A methionine on one helix, near a loop that carries an arginine and a valine, marks the site where this antibody Fv is modelled against a methylated-DNA--[protein]-cysteine S-methyltransferase from Methanomicrobia. However reasonable they look, all structures and binding effects here are computed, not measured.

Target sequence: MDESETFQEAVLKLVMRIPKGRVTTYGSIATEIKGSVHAARAVGQALARNPRPGVIPCHRVVRSDGDVGGYSRGIAKKIELLRAEGIEIEGRRVKNINEVLFQFSSFSSVETG

Starting design: VH: QVQLVQSGAEVKKPGSSVKVSCKASGGSLSKSQVSWVRQAPGQGLEWMGWILSIYDQDNYAQKFQGRVIITADESSNTAYMELNSLKSEDTAVYYCAKGPEDSRKISLLELFSGFQIWGQGTMVTVSS VL: DIVLTQTPLSLPVSLGDQASISCRSSQSLLHSNGYTDLHWYLQKPGQSPKLLIYKASNRASGVPDRFSGSGSGTDFTLKISRVEAEDLGVYFCSQSYSGEKITFGAGTKLELK

Here is the predicted structure of the unmutated complex.
């Protein structure tokens, strides 16, 4: 995260990259921004303050154990959105989370050649 | 100063498809929320969907889901709207419109803070 | 979907009159962080819409100060302090609150008596 960009903006911009039908975890976002899962709670706080839920797809961020976690429009709405994207959910948990995980850093390259 | 220039008017038969282009004279369409909005004769404005190419995100109005495809080509700085299975009710002027361009100095909030620039509109007439 | 109801649908005026146009939302457009995603456009005859007011009360670049927007929550007003001939046309309110679906009011035609 550079000096002109807040932590919240960095979180929200990473969330914008998660495709429909995929999820990521609070810890994965924390690691991408800060290099450590210790920022996972701060990621959760940034997502709770998401001013445009539905455009910025914070519903695609779940816990590493598969629990869907919180959502500013409520857990039932989060589950509804995830199911509409083809993600299977049992109770409050993403089924087969490893099959739908999205990884950020595999394709980060600023140079060619 | 960015301008959006759309392709020319089209006359189509029911059941066919139309693809309208929207070329930006500057800036980067891929870094902006680009929407398509239509207006039937004598009627109001109807939002069809948006694309935000830099983040590979889109969203469509439920009415058009499955019939409309919005795309963009970064190399030509052009957005497209394709509407399939045309009906007479699809007779309208189709506008492309864009929000602010993404940058390090503007928040994600501002990408959706209204349509700052509109194309001139493309009349699509569907008649048998 | 968030429904926007504009009143009146037609507003006859004399030049120099004050004009007031109402937009009512079917649900609150106020975020907990104070943002309100309600915008106003003017469409002059034969022209594309143009942005007048964004986020309820902010004038777009080049918009004269005789235009003002106000309101929060569900009730919004666009005022023109002294109508000029170039102000005639159809005014639309629009919301981008949820980000899932952008909607427009039906429009208010500002026309000469």
């Amino acid at each position: 995260m550079d000096e002109s960009e807040t932590f919240q903006e960095a979180v929200l911009k990473l969330v914008m990259r998660i495709p429909k039908g995929r999820v990521t975890t609070y810890g994965s976002i924390a690691t991408e921004i800060k290099g450590s899962v210790h920022a996972a709670r701060a990621v959760g706080q940034a997502l709770a303050r998401n001013p445009r839920p539905g455009v910025i797809p914070c519903h695609r961020v779940v816990r590493s154990d598969g629990d869907v976690g919180g959502y500013s429009r409520g857990i039932a709405k989060k589950i509804e959105l995830l199911r509409a994207e083809g993600i299977e959910i049992e109770g409050r948990r993403v089924k087969n989370i490893n099959e739908v995980l999205f990884q950020f850093s595999s394709f980060s390259s600023v140079e060619t050649g | 100063q960015v301008q959006l220039v759309q392709s020319g008017a089209e006359v189509k038969k029911p059941g066919s498809s139309v693809k309208v282009s929207c070329k930006a004279s500057g800036g980067s369409l891929s870094k902006s929320q680009v929407s398509w909005v239509r207006q039937a004769p004598g009627q109001g404005l109807e939002w069809m969907g948006w694309i935000l190419s830099i983040y590979d995100q889109d969203n469509y109005a439920q009415k058009f889901q499955g019939r409309v495809i919005i795309t963009a080509d970064e190399s030509s700085n052009t957005a497209y709207m394709e509407l399939n299975s045309l009906k007479s009710e699809d007779t309208a002027v189709y506008y492309c419109a864009k929000g602010p361009e993404d940058s390090r100095k503007i928040s994600l909030l501002e990408l959706f803070s209204g349509f700052q620039i509109w194309g001139q509109g493309t009349m699509v007439t569907v008649s048998s | 979907d968030i429904v926007l109801t504009q009143t009146p649908l037609s507003l006859p005026v004399s030049l120099g009159d004050q004009a007031s146009i109402s937009c009512r939302s079917s649900q609150s457009l106020l975020h907990s962080n104070g943002y309100t995603d309600l915008h106003w456009y003017l469409q002059k005859p034969g022209q594309s819409p143009k942005l007048l007011i964004y986020k309820a009360s902010n004038r777009a670049s080049g918009v004269p100060d005789r235009f003002s927007g106000s309101g929060s929550g569900t009730d919004f007003t666009l005022k023109i302090s002294r109508v000029e001939a170039e102000d005639l046309g159809v005014y639309f309110c629009s919301q981008s609150y949820s980000g899932e679906k952008i909607t427009f009011g039906a429009g208010t035609k500002l026309e000469l008596k």

HC and LC denote the binder's heavy and light chains, each numbered sequentially, and residues without either label belong to the target. Each candidate is built on and compared with the working design, the best so far.

## Candidate 1: HC Q57M

HC Gln57, in CDR-H2, packs on Met16 and hydrogen-bonds to the backbone of Met16 and Ile18. Replacing it with methionine is predicted to be harmless but brings no gain, so the working design stands. HC Met57 loses the hydrogen bonds and lies against Met16 and Val55, perhaps making up the difference through nonpolar contact.

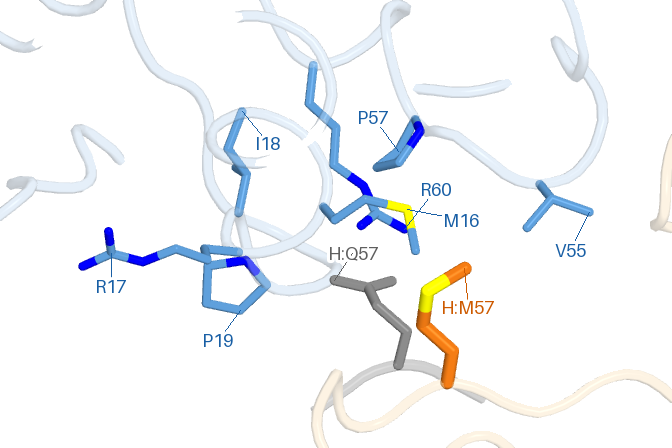
HC Q57M near Met16, Ile18 and Val55, with the old side chain gray, the new one orange and target residues blue. In every panel, a dashed line is a polar contact in that particular model; the text goes by what most predictions agree on, which may be fewer bonds.

## Candidate 2: HC Y55L/HC L108I/LC E100D

HC Tyr55 rests on Lys13, Met16 and Arg17. HC Leu108 nestles among Leu12, Lys13, Met16 and Ile56, with a backbone hydrogen bond to Glu9, while LC Glu100 touches Gly54 and pairs with Arg73. The candidate scores below the working design and is dropped. Its placement is uncertain, so lost aromatic surface, altered branching and a shorter acid all remain possible causes.

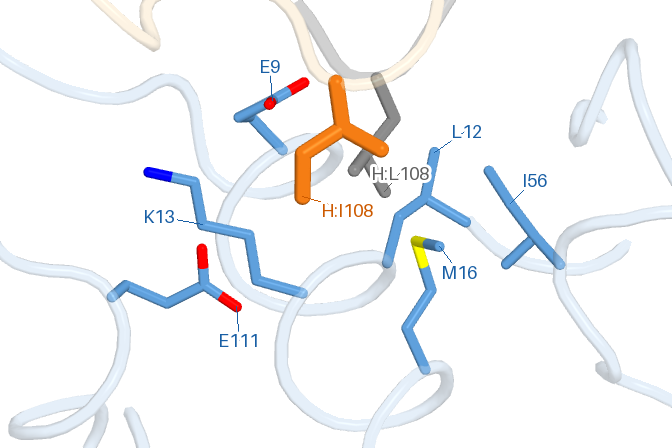
HC L108I beside Leu12, Lys13, Met16 and Ile56.

## Candidate 3: HC R104L/LC S98L

HC Arg104 only grazes Lys13, and LC Ser98 brushes Arg52 and Val55. The pair is predicted to be harmless, though not enough to displace the working design. HC Leu104 makes no lasting contact. The LC Leu98 backbone hydrogen-bonds to Arg52, and HC Ser107 gains a hydrogen bond to Glu9, without evident net benefit.

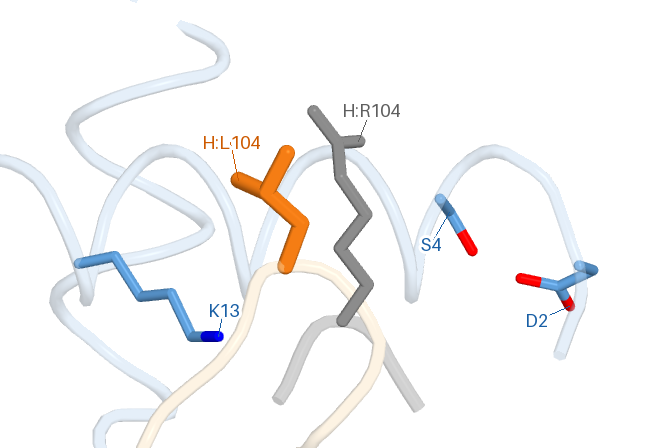
HC R104L with Asp2, Ser4 and Lys13.

## Candidate 4: HC I54T/HC Y55L/HC R104D

HC Ile54 has no stable contact, HC Tyr55 covers Lys13, Met16 and Arg17, and HC Arg104 skims Lys13. This combination is predicted to be harmful and is set aside. No reliable pose emerges. HC Y55L is shared with candidate 2, which casts suspicion on losing the ring without proving it responsible.

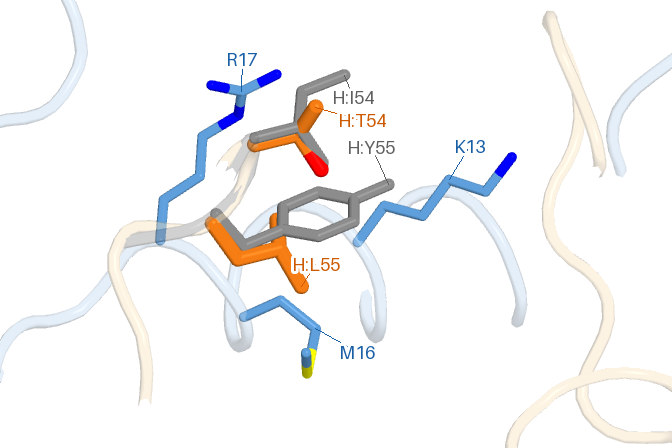
HC Y55L/HC I54T laid onto the earlier design's pose, near Lys13, Met16 and Arg17.

## Candidate 5: HC F112L

HC Phe112, in CDR-H3, leans on Arg52 and Val55. With leucine there, the candidate scores level with the working design, which stays. HC Leu112 keeps only the Val55 contact, and HC Lys105 now touches Glu3. An aromatic ring appears dispensable here.

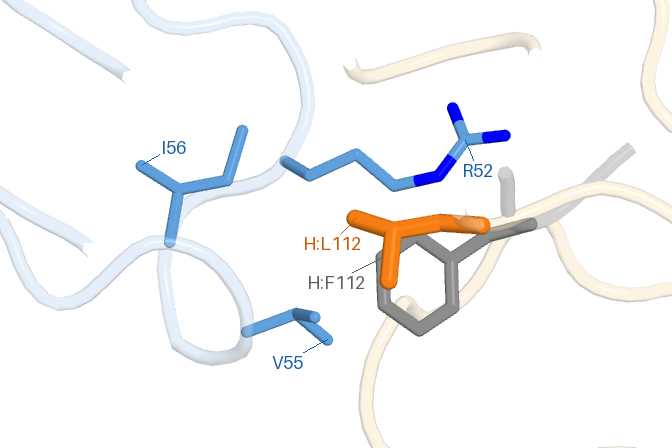
HC F112L beside Arg52, Val55 and Ile56.

## Candidate 6: HC Q57W/HC S103K/HC I106Q

HC Gln57 holds the backbone of Met16 and Ile18, the HC Ser103 backbone hydrogen-bonds to Lys13, and HC Ile106 just reaches that lysine. The candidate scores far below the working design and is discarded. Its pose is too uncertain to read. Tryptophan could crowd the target backbone, or the added lysine could repel Lys13.

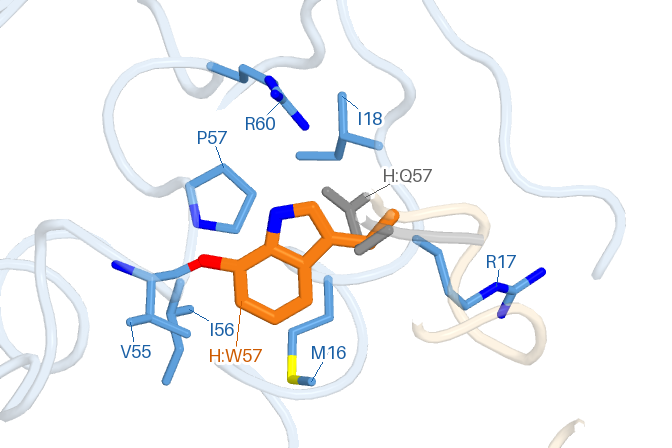
HC Q57W near Met16, Arg17, Ile18 and Val55.

## Candidate 7: HC R104S/LC Y97D

HC Arg104 and LC Tyr97 make glancing contact with Lys13 and Arg52, respectively. Together the changes are predicted to be harmless, and the working design remains. Neither new residue engages the target, so the added acid finds no salt bridge. LC Lys55 now sits near the like-charged Arg52.

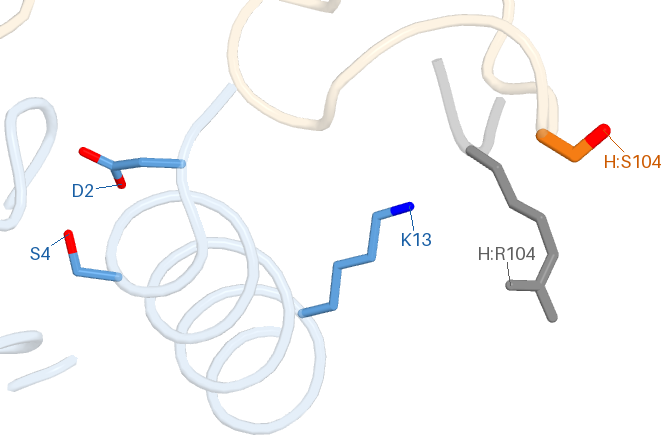
HC R104S with Asp2, Ser4 and Lys13.

## Candidate 8: HC R104T

HC Arg104, at the fringe of Lys13, is now changed alone. The candidate scores about the same as the working design and is not adopted. Threonine makes no persistent contact, suggesting that this position contributes little.

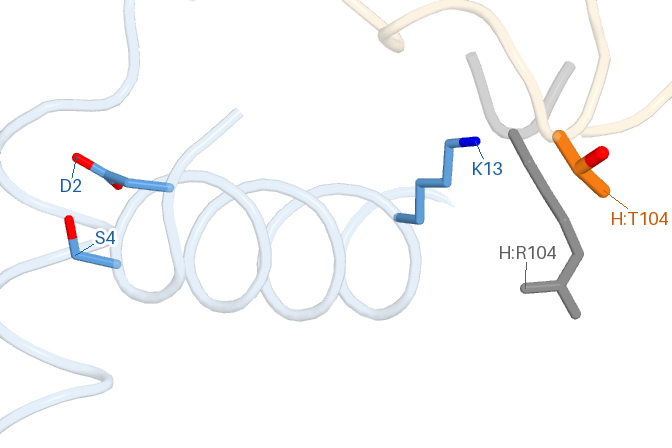
HC R104T with Asp2, Ser4 and Lys13.

## Candidate 9: HC L108F

HC Leu108 sits among Leu12, Lys13, Met16 and Ile56 and bonds to Glu9 through its backbone. Phenylalanine is predicted to be harmless, with no advantage, so leucine stays. The ring meets the same nonpolar neighbours. The backbone bond is lost, but HC Ser107 now hydrogen-bonds to Glu9, possibly compensating.

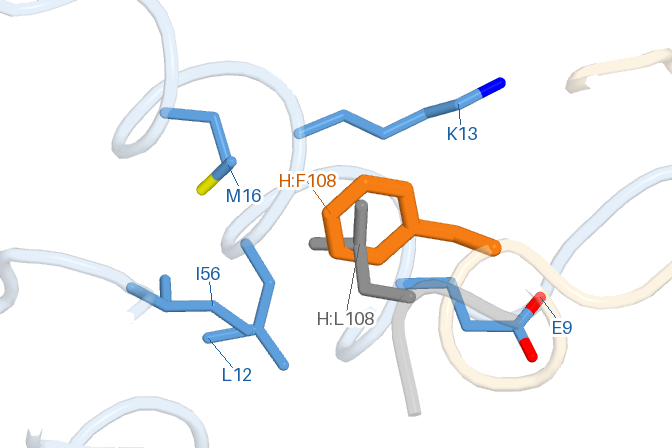
HC L108F among Glu9, Leu12, Lys13, Met16 and Ile56.

## Candidate 10: HC L109A

HC Leu109 lies on Pro51 and Arg52, with a backbone hydrogen bond to the latter. Trimmed to alanine, it scores on a par with the working design, which is retained. HC Ala109 scarcely reaches Arg52, and HC Gln57 stops packing on Met16. The contacts do not explain why these losses cost so little.

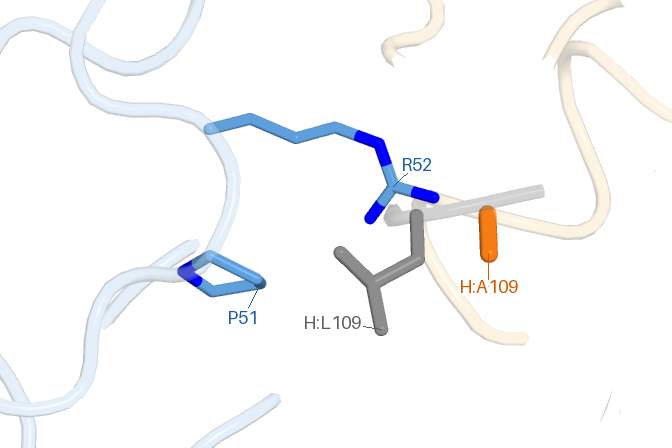
HC L109A beside Pro51 and Arg52.

## Candidate 11: HC D56G/HC S107R

HC Asp56 has no regular target contact, and HC Ser107 only brushes Glu9. This candidate scores far above the working design and replaces it, carrying both changes forward. HC Arg107 packs on Met1 and Glu9 and forms a salt bridge with Glu5. A long, positive side chain plausibly suits this acidic stretch of helix. HC Gly56 makes no steady contact but could ease the shape of CDR-H2, so the credit cannot be divided.

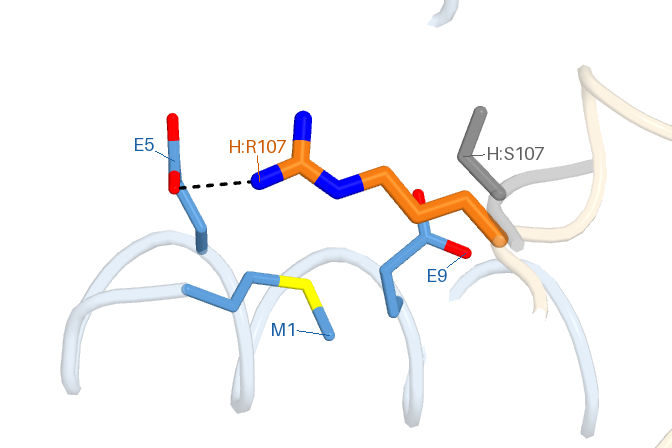
HC S107R with Met1, Glu5 and Glu9.

## Candidate 12: HC Y55D/HC F112I/LC N33R

In the new working design, HC Tyr55 packs on Met16 and Arg17, HC Phe112 touches Val55, and LC Asn33 has no settled contact. The set is predicted to be very harmful and is rejected. There is no dependable pose to inspect. Aspartate would be a poor cover for Met16, although either other change may also contribute.

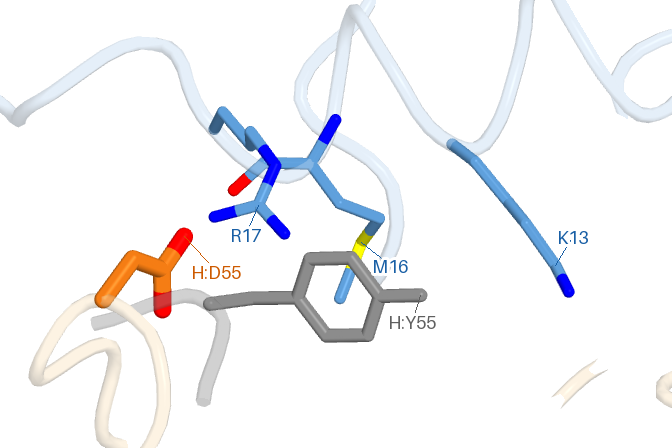
HC Y55D laid onto the earlier design's pose, near Lys13, Met16 and Arg17.

## Candidate 13: HC Q57G/HC L109K/LC Y97K

HC Gln57 bonds to the Met16 and Ile18 backbone, HC Leu109 rests on Pro51 and Arg52, and LC Tyr97 grazes Arg52. The result scores far below the working design and goes no further. Its placement is unresolved. The lysines may repel Arg52, while glycine, unlike the earlier methionine, offers no packing in exchange for the lost hydrogen bonds.

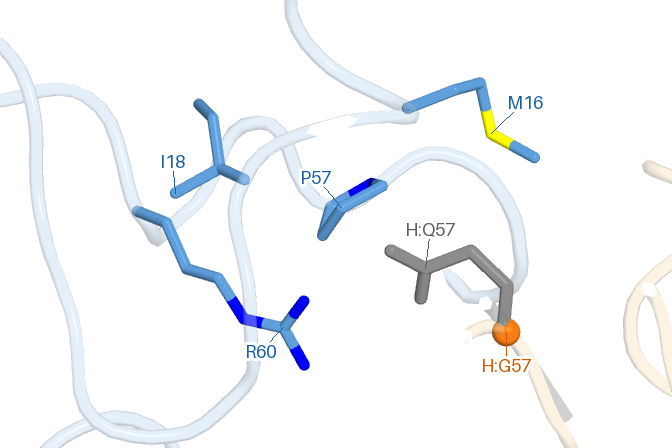
HC Q57G laid onto the earlier design's pose, near Met16, Ile18, Pro57 and Arg60.

## Candidate 14: LC G99I

LC Gly99, in CDR-L3, lies just within reach of Arg52 and Val55. Isoleucine is predicted to be helpful and joins the working design. It packs on Val55, which HC Trp50 no longer does, and HC Arg104 picks up contact with Glu111. The gain belongs to this lone change, probably because a branched hydrocarbon covers the valine as glycine cannot.

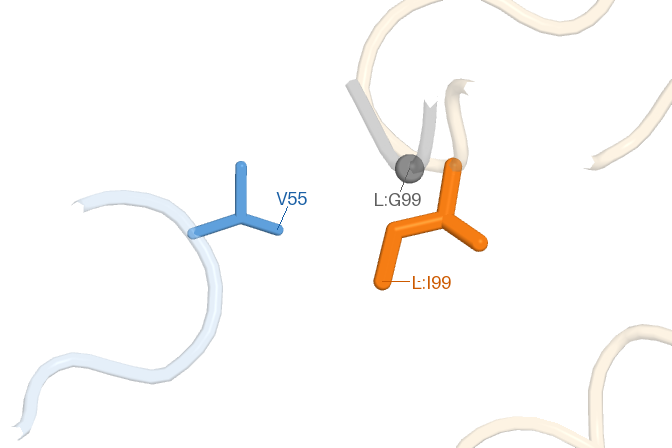
LC G99I beside Val55, with the old binder laid onto the new pose.

## Candidate 15: HC I54L/LC H31D/LC E100W

HC Ile54 skims Arg17, LC His31 packs on Pro51, and LC Glu100 now pairs with Arg52. The candidate scores above the working design, and all its changes are kept.

LC Asp31 packs on Pro51 and Arg52 and forms a salt bridge with the arginine, as does LC Asp37. LC Trp100 covers Met16 and Val55 and hydrogen-bonds to the Val55 backbone, while HC Leu54 makes no steady contact. LC Asn33 gains packing on Pro51 and LC Ile99 on Met16. Packing is lost between HC Gln57 and Met16, HC Arg104 and Glu111, and HC Leu109 and Pro51. Pairing Arg52 from CDR-L1 may free LC position 100 for nonpolar contact, though none of these changes is tested alone.

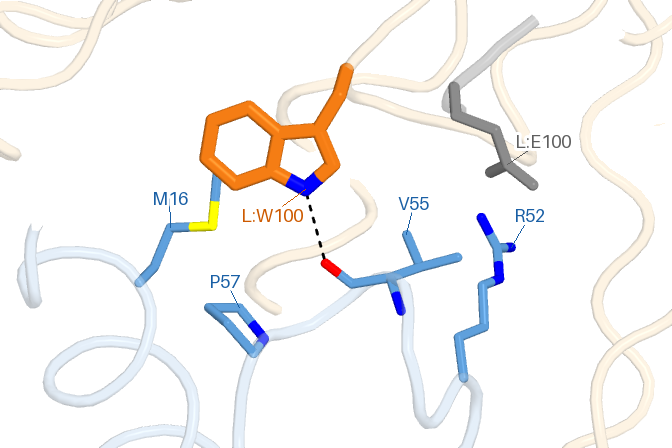
LC E100W among Met16, Arg52, Val55 and Pro57.

## What the target wants

Candidate 15 is the best overall. It scores far above the start, has a confidently predicted interface, and carries HC I54L/HC D56G/HC S107R/LC H31D/LC G99I/LC E100W.

Final design: VH: QVQLVQSGAEVKKPGSSVKVSCKASGGSLSKSQVSWVRQAPGQGLEWMGWILSLYGQDNYAQKFQGRVIITADESSNTAYMELNSLKSEDTAVYYCAKGPEDSRKIRLLELFSGFQIWGQGTMVTVSS VL: DIVLTQTPLSLPVSLGDQASISCRSSQSLLDSNGYTDLHWYLQKPGQSPKLLIYKASNRASGVPDRFSGSGSGTDFTLKISRVEAEDLGVYFCSQSYSIWKITFGAGTKLELK

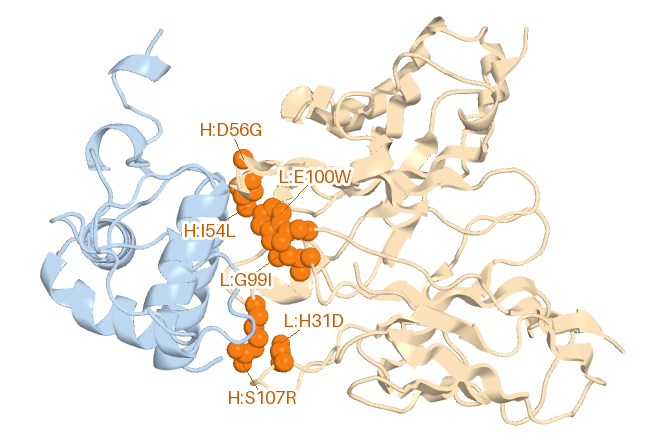
The whole final complex, with the target pale blue, the binder pale orange and side chains that differ from the start as orange spheres.

The predictions favor broad nonpolar cover over Met16 and Val55. LC Ile99 and LC Trp100 reach both, while HC Trp50, HC Tyr55 and HC Leu108 also pack on the methionine. HC position 108 accepts leucine or phenylalanine, and HC position 57 accepts backbone-bonding glutamine or nonpolar methionine.

Around that core they favor complementary charges: HC Arg107 for Glu5 and Glu9, HC Asp102 for Lys13, and LC Asp31 and LC Asp37 for Arg52. HC position 104 looks permissive, and both HC L109A and HC F112L are tolerated in the starting design.

The predictions argue against replacing HC Tyr55 with leucine or aspartate, putting tryptophan or glycine at HC position 57, and adding lysines near Lys13 or Arg52. Each of those warnings comes from combined changes with uncertain poses, so none is established individually.